Design review of a nanobody against regulatory protein RecX

The starting design was a nanobody (VHH) of 126 residues, modelled against a helical face of regulatory protein RecX from Anaerolineae, possibly a single domain of that protein.

Target sequence: MLQSKKRVADAIDYLQEQATLDAAYRRDDDIVHYEKIILVLKRMGYRRAVAYLKTEAAIWRAMKRKQEYDLYRVVLNMVLPPK

Starting nanobody: QVQLVESGGGSVQAGGSLRLSCAASGNTVSEYNMGWFRQAPGKEREGVAALYIGDGSTYYADSVKGRFTVSLDNAKNTVYLQMNSLKPEDTALYYCAARDAGLRFRGLRRFLWVYWGQGTQVTVSA

Co-folded model of the target and the binder:
Amino acid sequence: MLQSKKRVADAIDYLQEQATLDAAYRRDDDIVHYEKIILVLKRMGYRRAVAYLKTEAAIWRAMKRKQEYDLYRVVLNMVLPPK
Amino acid sequence: QVQLVESGGGSVQAGGSLRLSCAASGNTVSEYNMGWFRQAPGKEREGVAALYIGDGSTYYADSVKGRFTVSLDNAKNTVYLQMNSLKPEDTALYYCAARDAGLRFRGLRRFLWVYWGQGTQVTVSA
Repeated sequence: MLQSKKRVADAIDYLQEQATLDAAYRRDDDIVHYEKIILVLKRMGYRRAVAYLKTEAAIWRAMKRKQEYDLYRVVLNMVLPPK
Repeated sequence: QVQLVESGGGSVQAGGSLRLSCAASGNTVSEYNMGWFRQAPGKEREGVAALYIGDGSTYYADSVKGRFTVSLDNAKNTVYLQMNSLKPEDTALYYCAARDAGLRFRGLRRFLWVYWGQGTQVTVSA
């Protein structure tokens, strides 16, 4: 199994766990980002998914939306190779 | 951006104590959640302890709970890890880490953390 496939699977699992916790605590009605990212990770090839995530992170960073930026940054940290 | 420098590592016998320091520069530690991580040779980096600034919550790995304490000195812009009752399995390179306060995700997972120091070695002999 490719190392990238394992990292992507782990990212999907983490996001599904976080969506469950957010729903249980009623912390955030905007869990649509988790679902969209999970769909991207499942349906796009690795390189296209990474490009999508980088683009989203850059947009949210430019808009100074720290929560959304951090979400996409965390997912990138999970799917990209370790430095 | 914040820069982190660890110190206080060394060699100690099992049962001994060490205090690690993480000096921050470039920004105040009060703007960050602060964490301690460790990595033994051939193992993945794992979370040890974290201090979440917003509510003052602390998190500890089960393997260190009751033995390690994280604390903050705002005047010195420094975070500490007091390590008591050290065991050989605590032998590792210890890293200080930071991430912006006020963010949604919590916990000790490595991929959450953004700023890292260079590490300080802790060696515990039987």

Residues are numbered sequentially along each chain, without antibody numbering conventions. The nanobody sat on the target through its CDR3 loop. Its Asp100 formed a salt bridge with the target's Lys66, Leu103 lay against Gln67 and Asp70, and Phe105 nestled among Gln18, Tyr34, Leu71 and Val74. Further along the loop, Phe111 met the target's Tyr14, Asn77 and Met78, Leu112 touched Tyr14, and Val114 rested on Arg73.

All structures and effects on binding here were computed, as judgments of a predicted interface, and none was measured. Each round was compared with the baseline, the best design up to that point.

Round 1. Changing phenylalanine 111 to aspartate in CDR3 raised computed binding, and this became the baseline. Aspartate kept the backbone hydrogen bond to the target's Asn77 and the packing against Asn77 and Met78. It gave up the target's Tyr14, which the binder's Phe105 picked up. The smaller side chain may have let the loop settle differently around that ring.

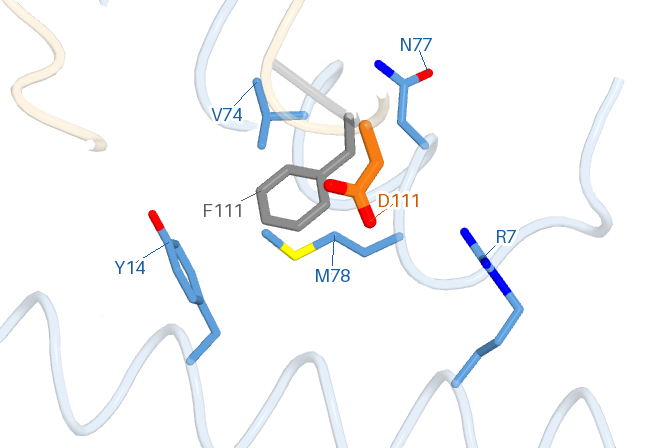
Phenylalanine 111 to aspartate beside the target's Tyr14, Asn77 and Met78, with the old side chain gray, the new one orange and target residues blue. Each close-up shows one of several predicted models, with close polar atoms joined by dashes; only those that persist from model to model count as bonds in the text.

Round 2. With arginine 99 to glutamine in CDR3, the design ranked far worse. Arginine had only grazed the target's Asp70 and Val74, and glutamine grazed just Asp70. Elsewhere, the binder's Glu31 lost its salt bridge to the target's Lys66, and Leu103 came off Gln67. The arginine may have supported the loop or supplied useful positive charge near Asp70.

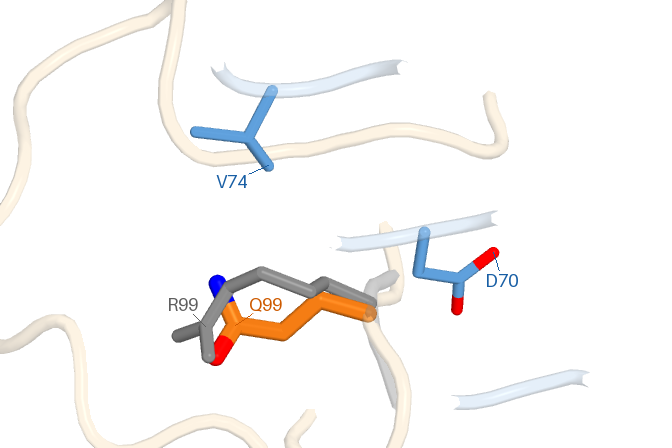
Arginine 99 to glutamine, with the target's Asp70 and Val74.

Round 3. Leucine 103 to methionine and tyrosine 115 to arginine, both in CDR3, together sent computed binding sharply down. Leucine had lain against the target's Gln67, Asp70 and Leu71, while tyrosine had packed against Tyr69 and Asp70 and hydrogen-bonded to the latter. The variant could not be placed reliably, and neither substitution could be blamed alone.

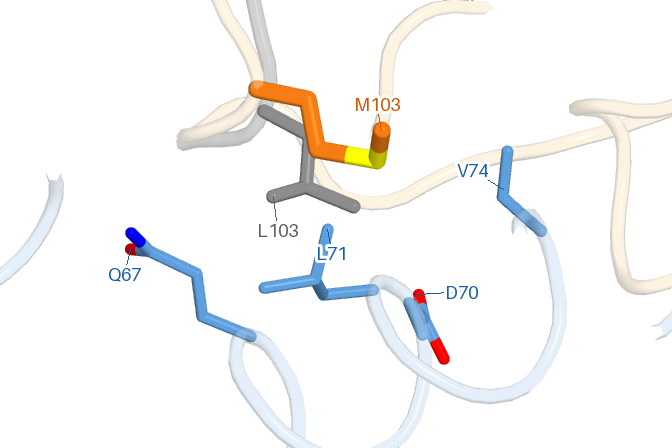
Leucine 103 to methionine, overlaid on the earlier pose, with the target's Gln67, Asp70 and Leu71.

Round 4. The CDR3 pair of arginine 104 to phenylalanine and aspartate 111 to glutamate ranked far worse. Arg104 had brushed the target's Gln18, Asp22 and Tyr25, and Asp111 had sat against Asn77 and Met78. Losing a positive charge near Asp22 or lengthening the acid could each have hurt, but no dependable pose emerged.

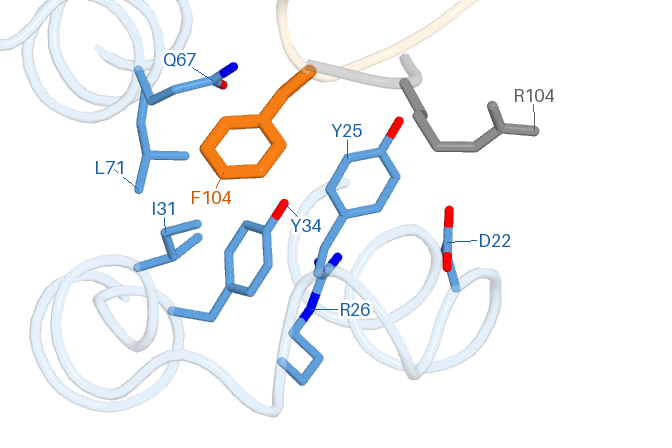
Arginine 104 to phenylalanine, near the target's Asp22, Tyr25 and Tyr34.

Round 5. Computed binding fell steeply with aspartate 100 to tyrosine in CDR3. The aspartate had fitted against the target's Lys66, Gln67 and Asp70, with a backbone hydrogen bond to Asp70 despite their like charges. The variant's position was uncertain, but a bulky neutral ring plausibly fitted this polar spot poorly and forfeited attraction to Lys66.

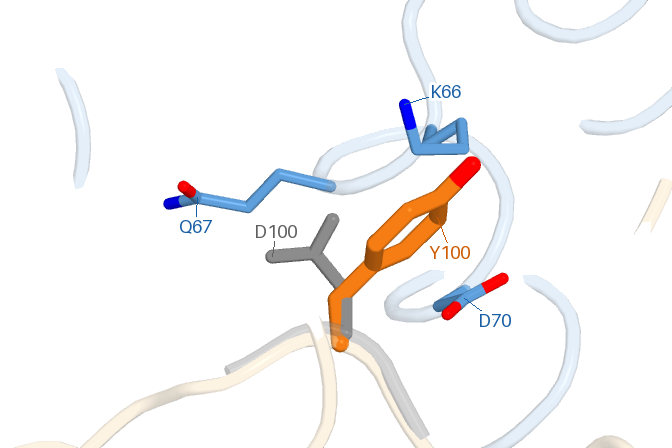
Aspartate 100 to tyrosine, superimposed on the earlier pose, with the target's Lys66, Gln67 and Asp70.

Round 6. Leucine 103 to valine combined with valine 114 to methionine, again in CDR3, ranked far below the baseline. The change shortened the side chain facing the target's Gln67, Asp70 and Leu71 and lengthened the one facing Asp70 and Arg73. Either could have spoiled the fit, and the prediction offered no trustworthy arrangement.

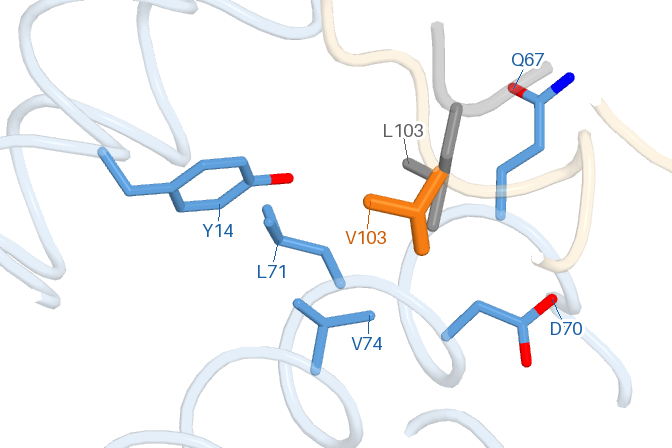
Leucine 103 to valine, with the target's Gln67, Asp70, Leu71 and Val74.

Round 7. Glycine 102 to serine in CDR3 lowered computed binding. Where glycine had scarcely reached the target's Gln67, serine packed against it and formed a hydrogen bond. The binder's Arg106 also gained a backbone hydrogen bond to the target's Tyr14, while Leu103 lost Gln67. The added bonds brought no net benefit, and the contacts did not clearly explain the decline.

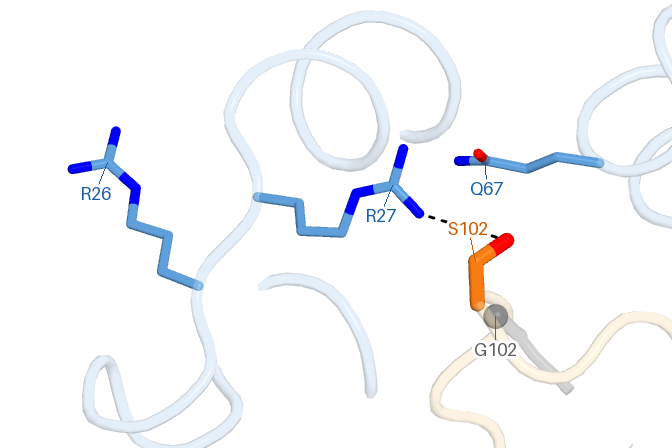
Glycine 102 to serine, near the target's Arg26, Arg27 and Gln67.

Round 8. After phenylalanine 105 to leucine in CDR3, the ranking was about the same, and the baseline stayed. Leucine reached the target's Tyr14, Gln18, Tyr34 and Val74 as the ring had, missing only Leu71. Again the binder's Arg106 gained a backbone bond to Tyr14 and Leu103 left Gln67. This largely hydrophobic patch apparently did not require an aromatic partner.

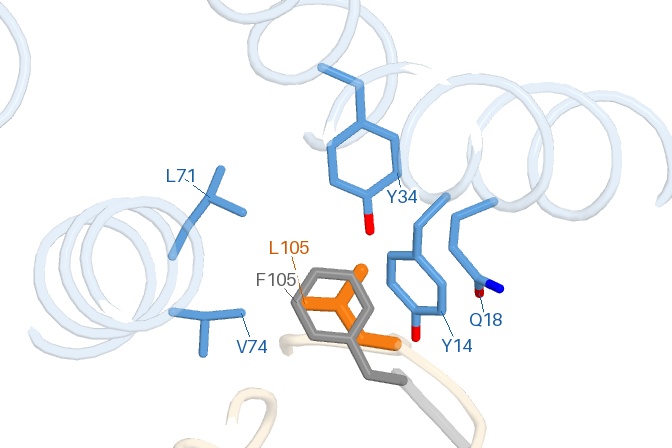
Phenylalanine 105 to leucine among the target's Tyr14, Gln18, Tyr34, Leu71 and Val74.

Round 9. Tyrosine 115 to glycine in CDR3 ranked far worse. It removed the side chain that had packed against the target's Tyr69 and Asp70 and hydrogen-bonded to Asp70, and no convincing pose remained. Those interactions probably helped secure the end of the loop, which glycine may also have loosened.

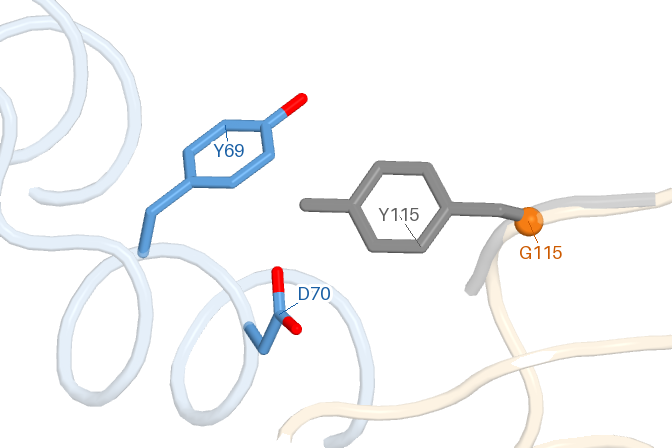
Tyrosine 115 to glycine, placed on the earlier pose, with the target's Tyr69 and Asp70.

Round 10. Computed binding went down with arginine 110 to aspartate plus aspartate 111 to phenylalanine in CDR3. Position 110 lost its faint contact with the target's Lys83, while the restored ring added Tyr14 and Val74. The pose shifted: the binder's Arg99 gained a salt bridge to the target's Asp70, but Glu31 lost its bridge to Lys66 and Asp100 its backbone bond to Asp70. The decline agreed with round 1, though the two substitutions were not separated here.

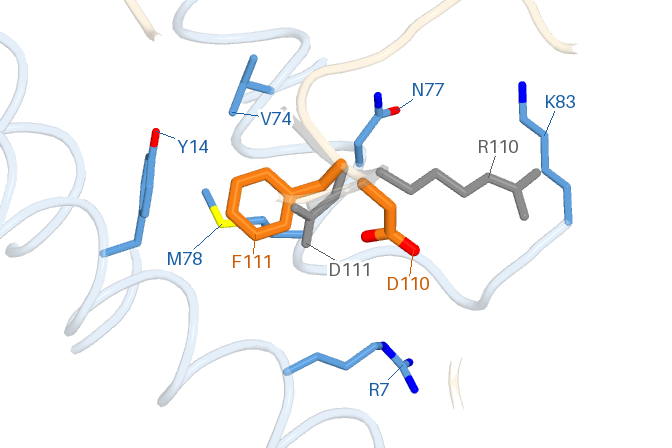
Arginine 110 to aspartate and aspartate 111 to phenylalanine, with the target's Tyr14, Asn77, Met78 and Lys83.

Round 11. Tyrosine 115 to tryptophan ranked worse. Tryptophan still lay against the target's Tyr69 and hydrogen-bonded to Asp70, but no longer packed against Asp70. The binder's Asp100 also ceased to sit close to that like charge, which brought no overall gain. The larger ring seemed an imperfect substitute at a site suited to tyrosine.

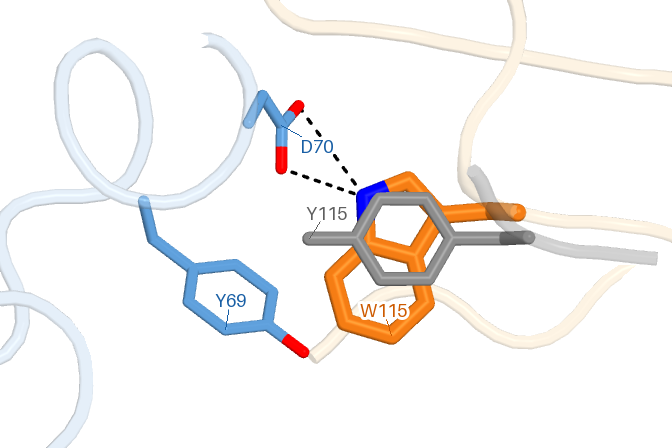
Tyrosine 115 to tryptophan, with the target's Tyr69 and Asp70.

Round 12. Pairing aspartate 100 to tyrosine with arginine 109 to lysine in CDR3 produced a large drop in computed binding. Asp100 had engaged the target's Lys66, Gln67 and Asp70, whereas Arg109 had only skimmed Tyr14 and Met78. No pose was credible. Since Tyr100 alone had done comparable damage in round 5, little could be learned about the lysine.

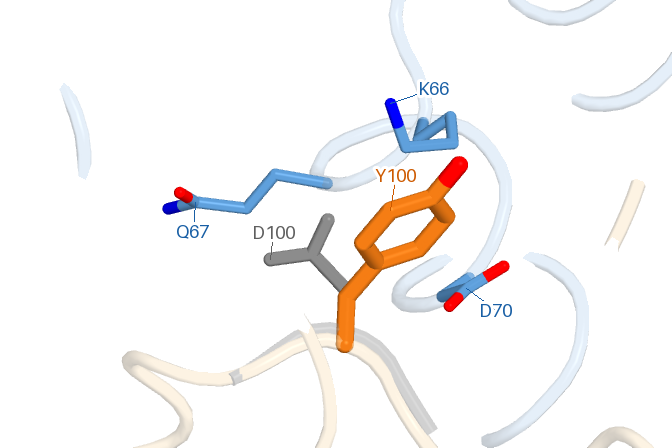
Aspartate 100 to tyrosine, set onto the earlier pose, beside the target's Lys66, Gln67 and Asp70.

Round 13. Glycine 102 to arginine left computed binding essentially unchanged and was not carried forward. Like serine, arginine packed against the target's Gln67 and hydrogen-bonded to it, and the binder's Asp100 gained a bond to the Gln67 backbone. The new positive charge, however, sat near the target's Lys66, where repulsion may have offset those gains.

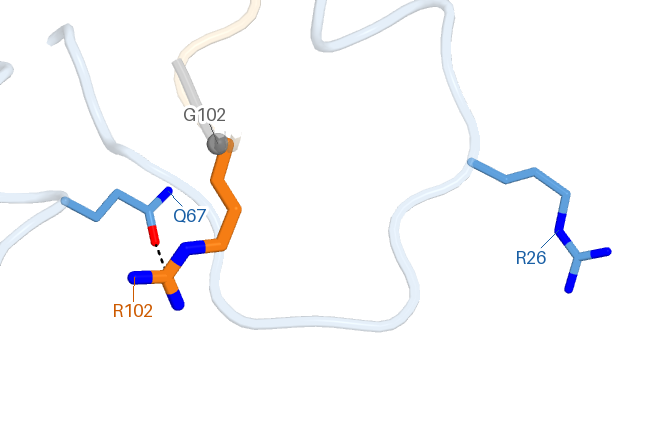
Glycine 102 to arginine, with the target's Arg26 and Gln67.

Round 14. With isoleucine 53 to threonine and glycine 54 to arginine in CDR2, the design ranked better and became the baseline. Neither position made lasting contact with the target before or after, so the contacts did not explain the gain. An indirect effect on the binder's loops was possible, and the credit belonged to the pair.

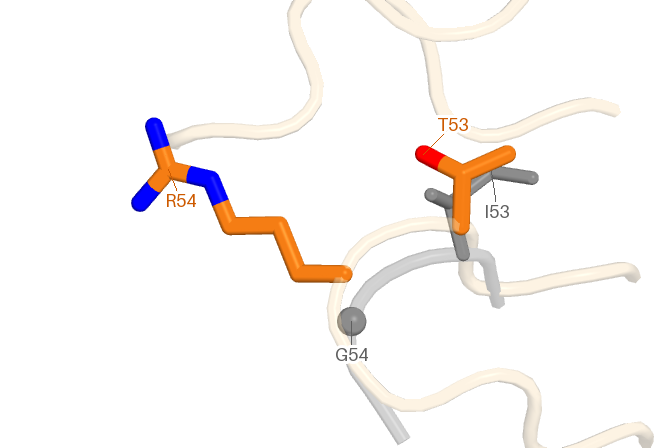
Isoleucine 53 to threonine and glycine 54 to arginine, with no target residue near enough to be drawn.

Round 15. Arginine 109 to histidine in CDR3 brought computed binding far down, leaving the binder without a reliable placement. Arginine's light touch on the target's Tyr14 and Met78 hardly accounted for this. Its length or charge may have helped maintain the loop's shape.

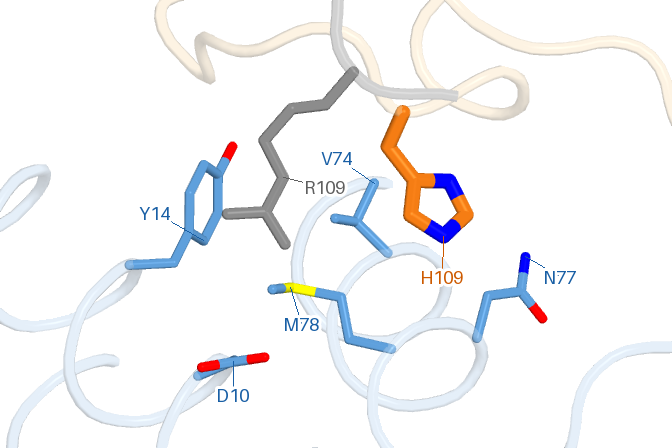
Arginine 109 to histidine, near the target's Asp10, Tyr14 and Met78.

Round 16. The design carrying aspartate 111 to leucine ranked far worse. Aspartate had packed against the target's Asn77 and Met78 and made a backbone hydrogen bond to Asn77, whereas the leucine variant had no settled pose. Because phenylalanine had supported that same bond, hydrophobicity alone was not the explanation, and side-chain shape may have mattered too.

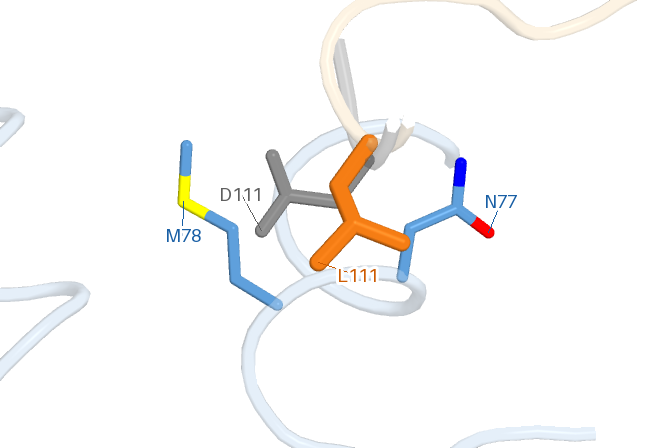
Aspartate 111 to leucine, laid over the earlier pose, with the target's Asn77 and Met78.

Round 17. Leucine 103 to phenylalanine cut computed binding heavily, and the complex could not be modelled with confidence. Leucine had fitted against the target's Gln67, Asp70 and Leu71, where a rigid ring was perhaps too large. This was the only isolated substitution at the position, and it suggested a snug site.

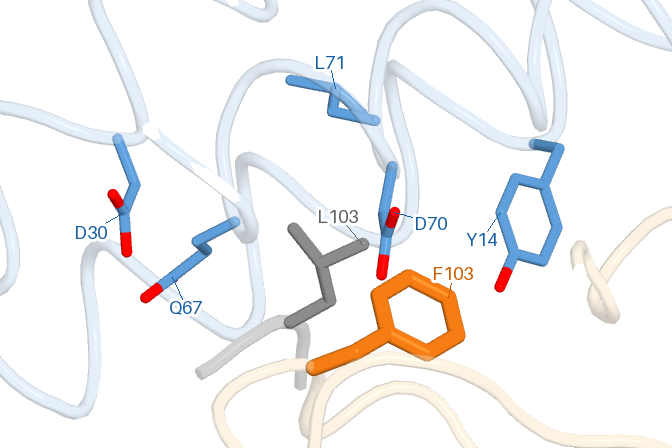
Leucine 103 to phenylalanine, with the target's Gln67, Asp70 and Leu71.

The best design overall came from round 14 and carried isoleucine 53 to threonine, glycine 54 to arginine and phenylalanine 111 to aspartate. It ranked far better than the start, with a confidently predicted interface.

Final nanobody: QVQLVESGGGSVQAGGSLRLSCAASGNTVSEYNMGWFRQAPGKEREGVAALYTRDGSTYYADSVKGRFTVSLDNAKNTVYLQMNSLKPEDTALYYCAARDAGLRFRGLRRDLWVYWGQGTQVTVSA

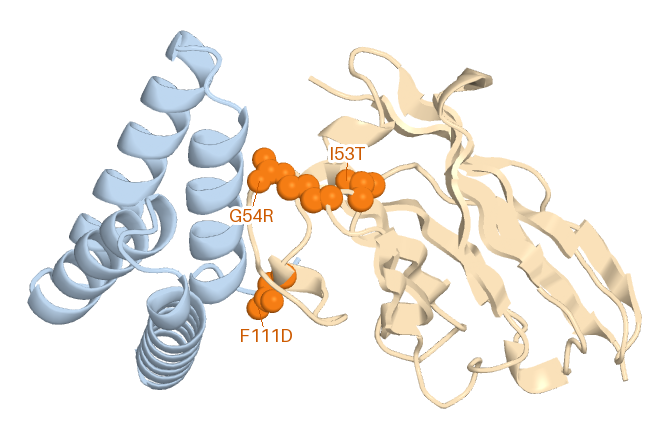
The whole final complex, with the target pale blue, the binder pale orange and side chains that differ from the start as orange spheres.

Against this target, the predictions favored a CDR3 spread from the Lys66–Asp70 stretch across to Tyr14 and Asn77. At the first end, they favored aspartate at binder position 100 for a salt bridge to the target's Lys66, leucine at 103 against Gln67, Asp70 and Leu71, and tyrosine at 115 to hydrogen-bond to Asp70. The binder's Glu31 and Tyr32 in CDR1 also met Lys66, and its Val114 covered Asp70 and Arg73. In the middle, phenylalanine or leucine at 105 suited the target patch around Tyr34 and Val74. At the other end, the binder's Leu112 rested on Tyr14, while Asp111 and Trp113 made backbone hydrogen bonds to Asn77, with aspartate the best residue tried at 111.

The predictions also favored keeping the binder's Arg99 and Arg109, despite their slight contacts, and the CDR2 pair Thr53 and Arg54. They disfavored large rings at 100 and 103, leucine at 111, and glycine or tryptophan at 115. At 102, serine ranked worse and arginine no better than glycine, so an extra hydrogen bond to the target's Gln67 was not enough to raise predicted binding.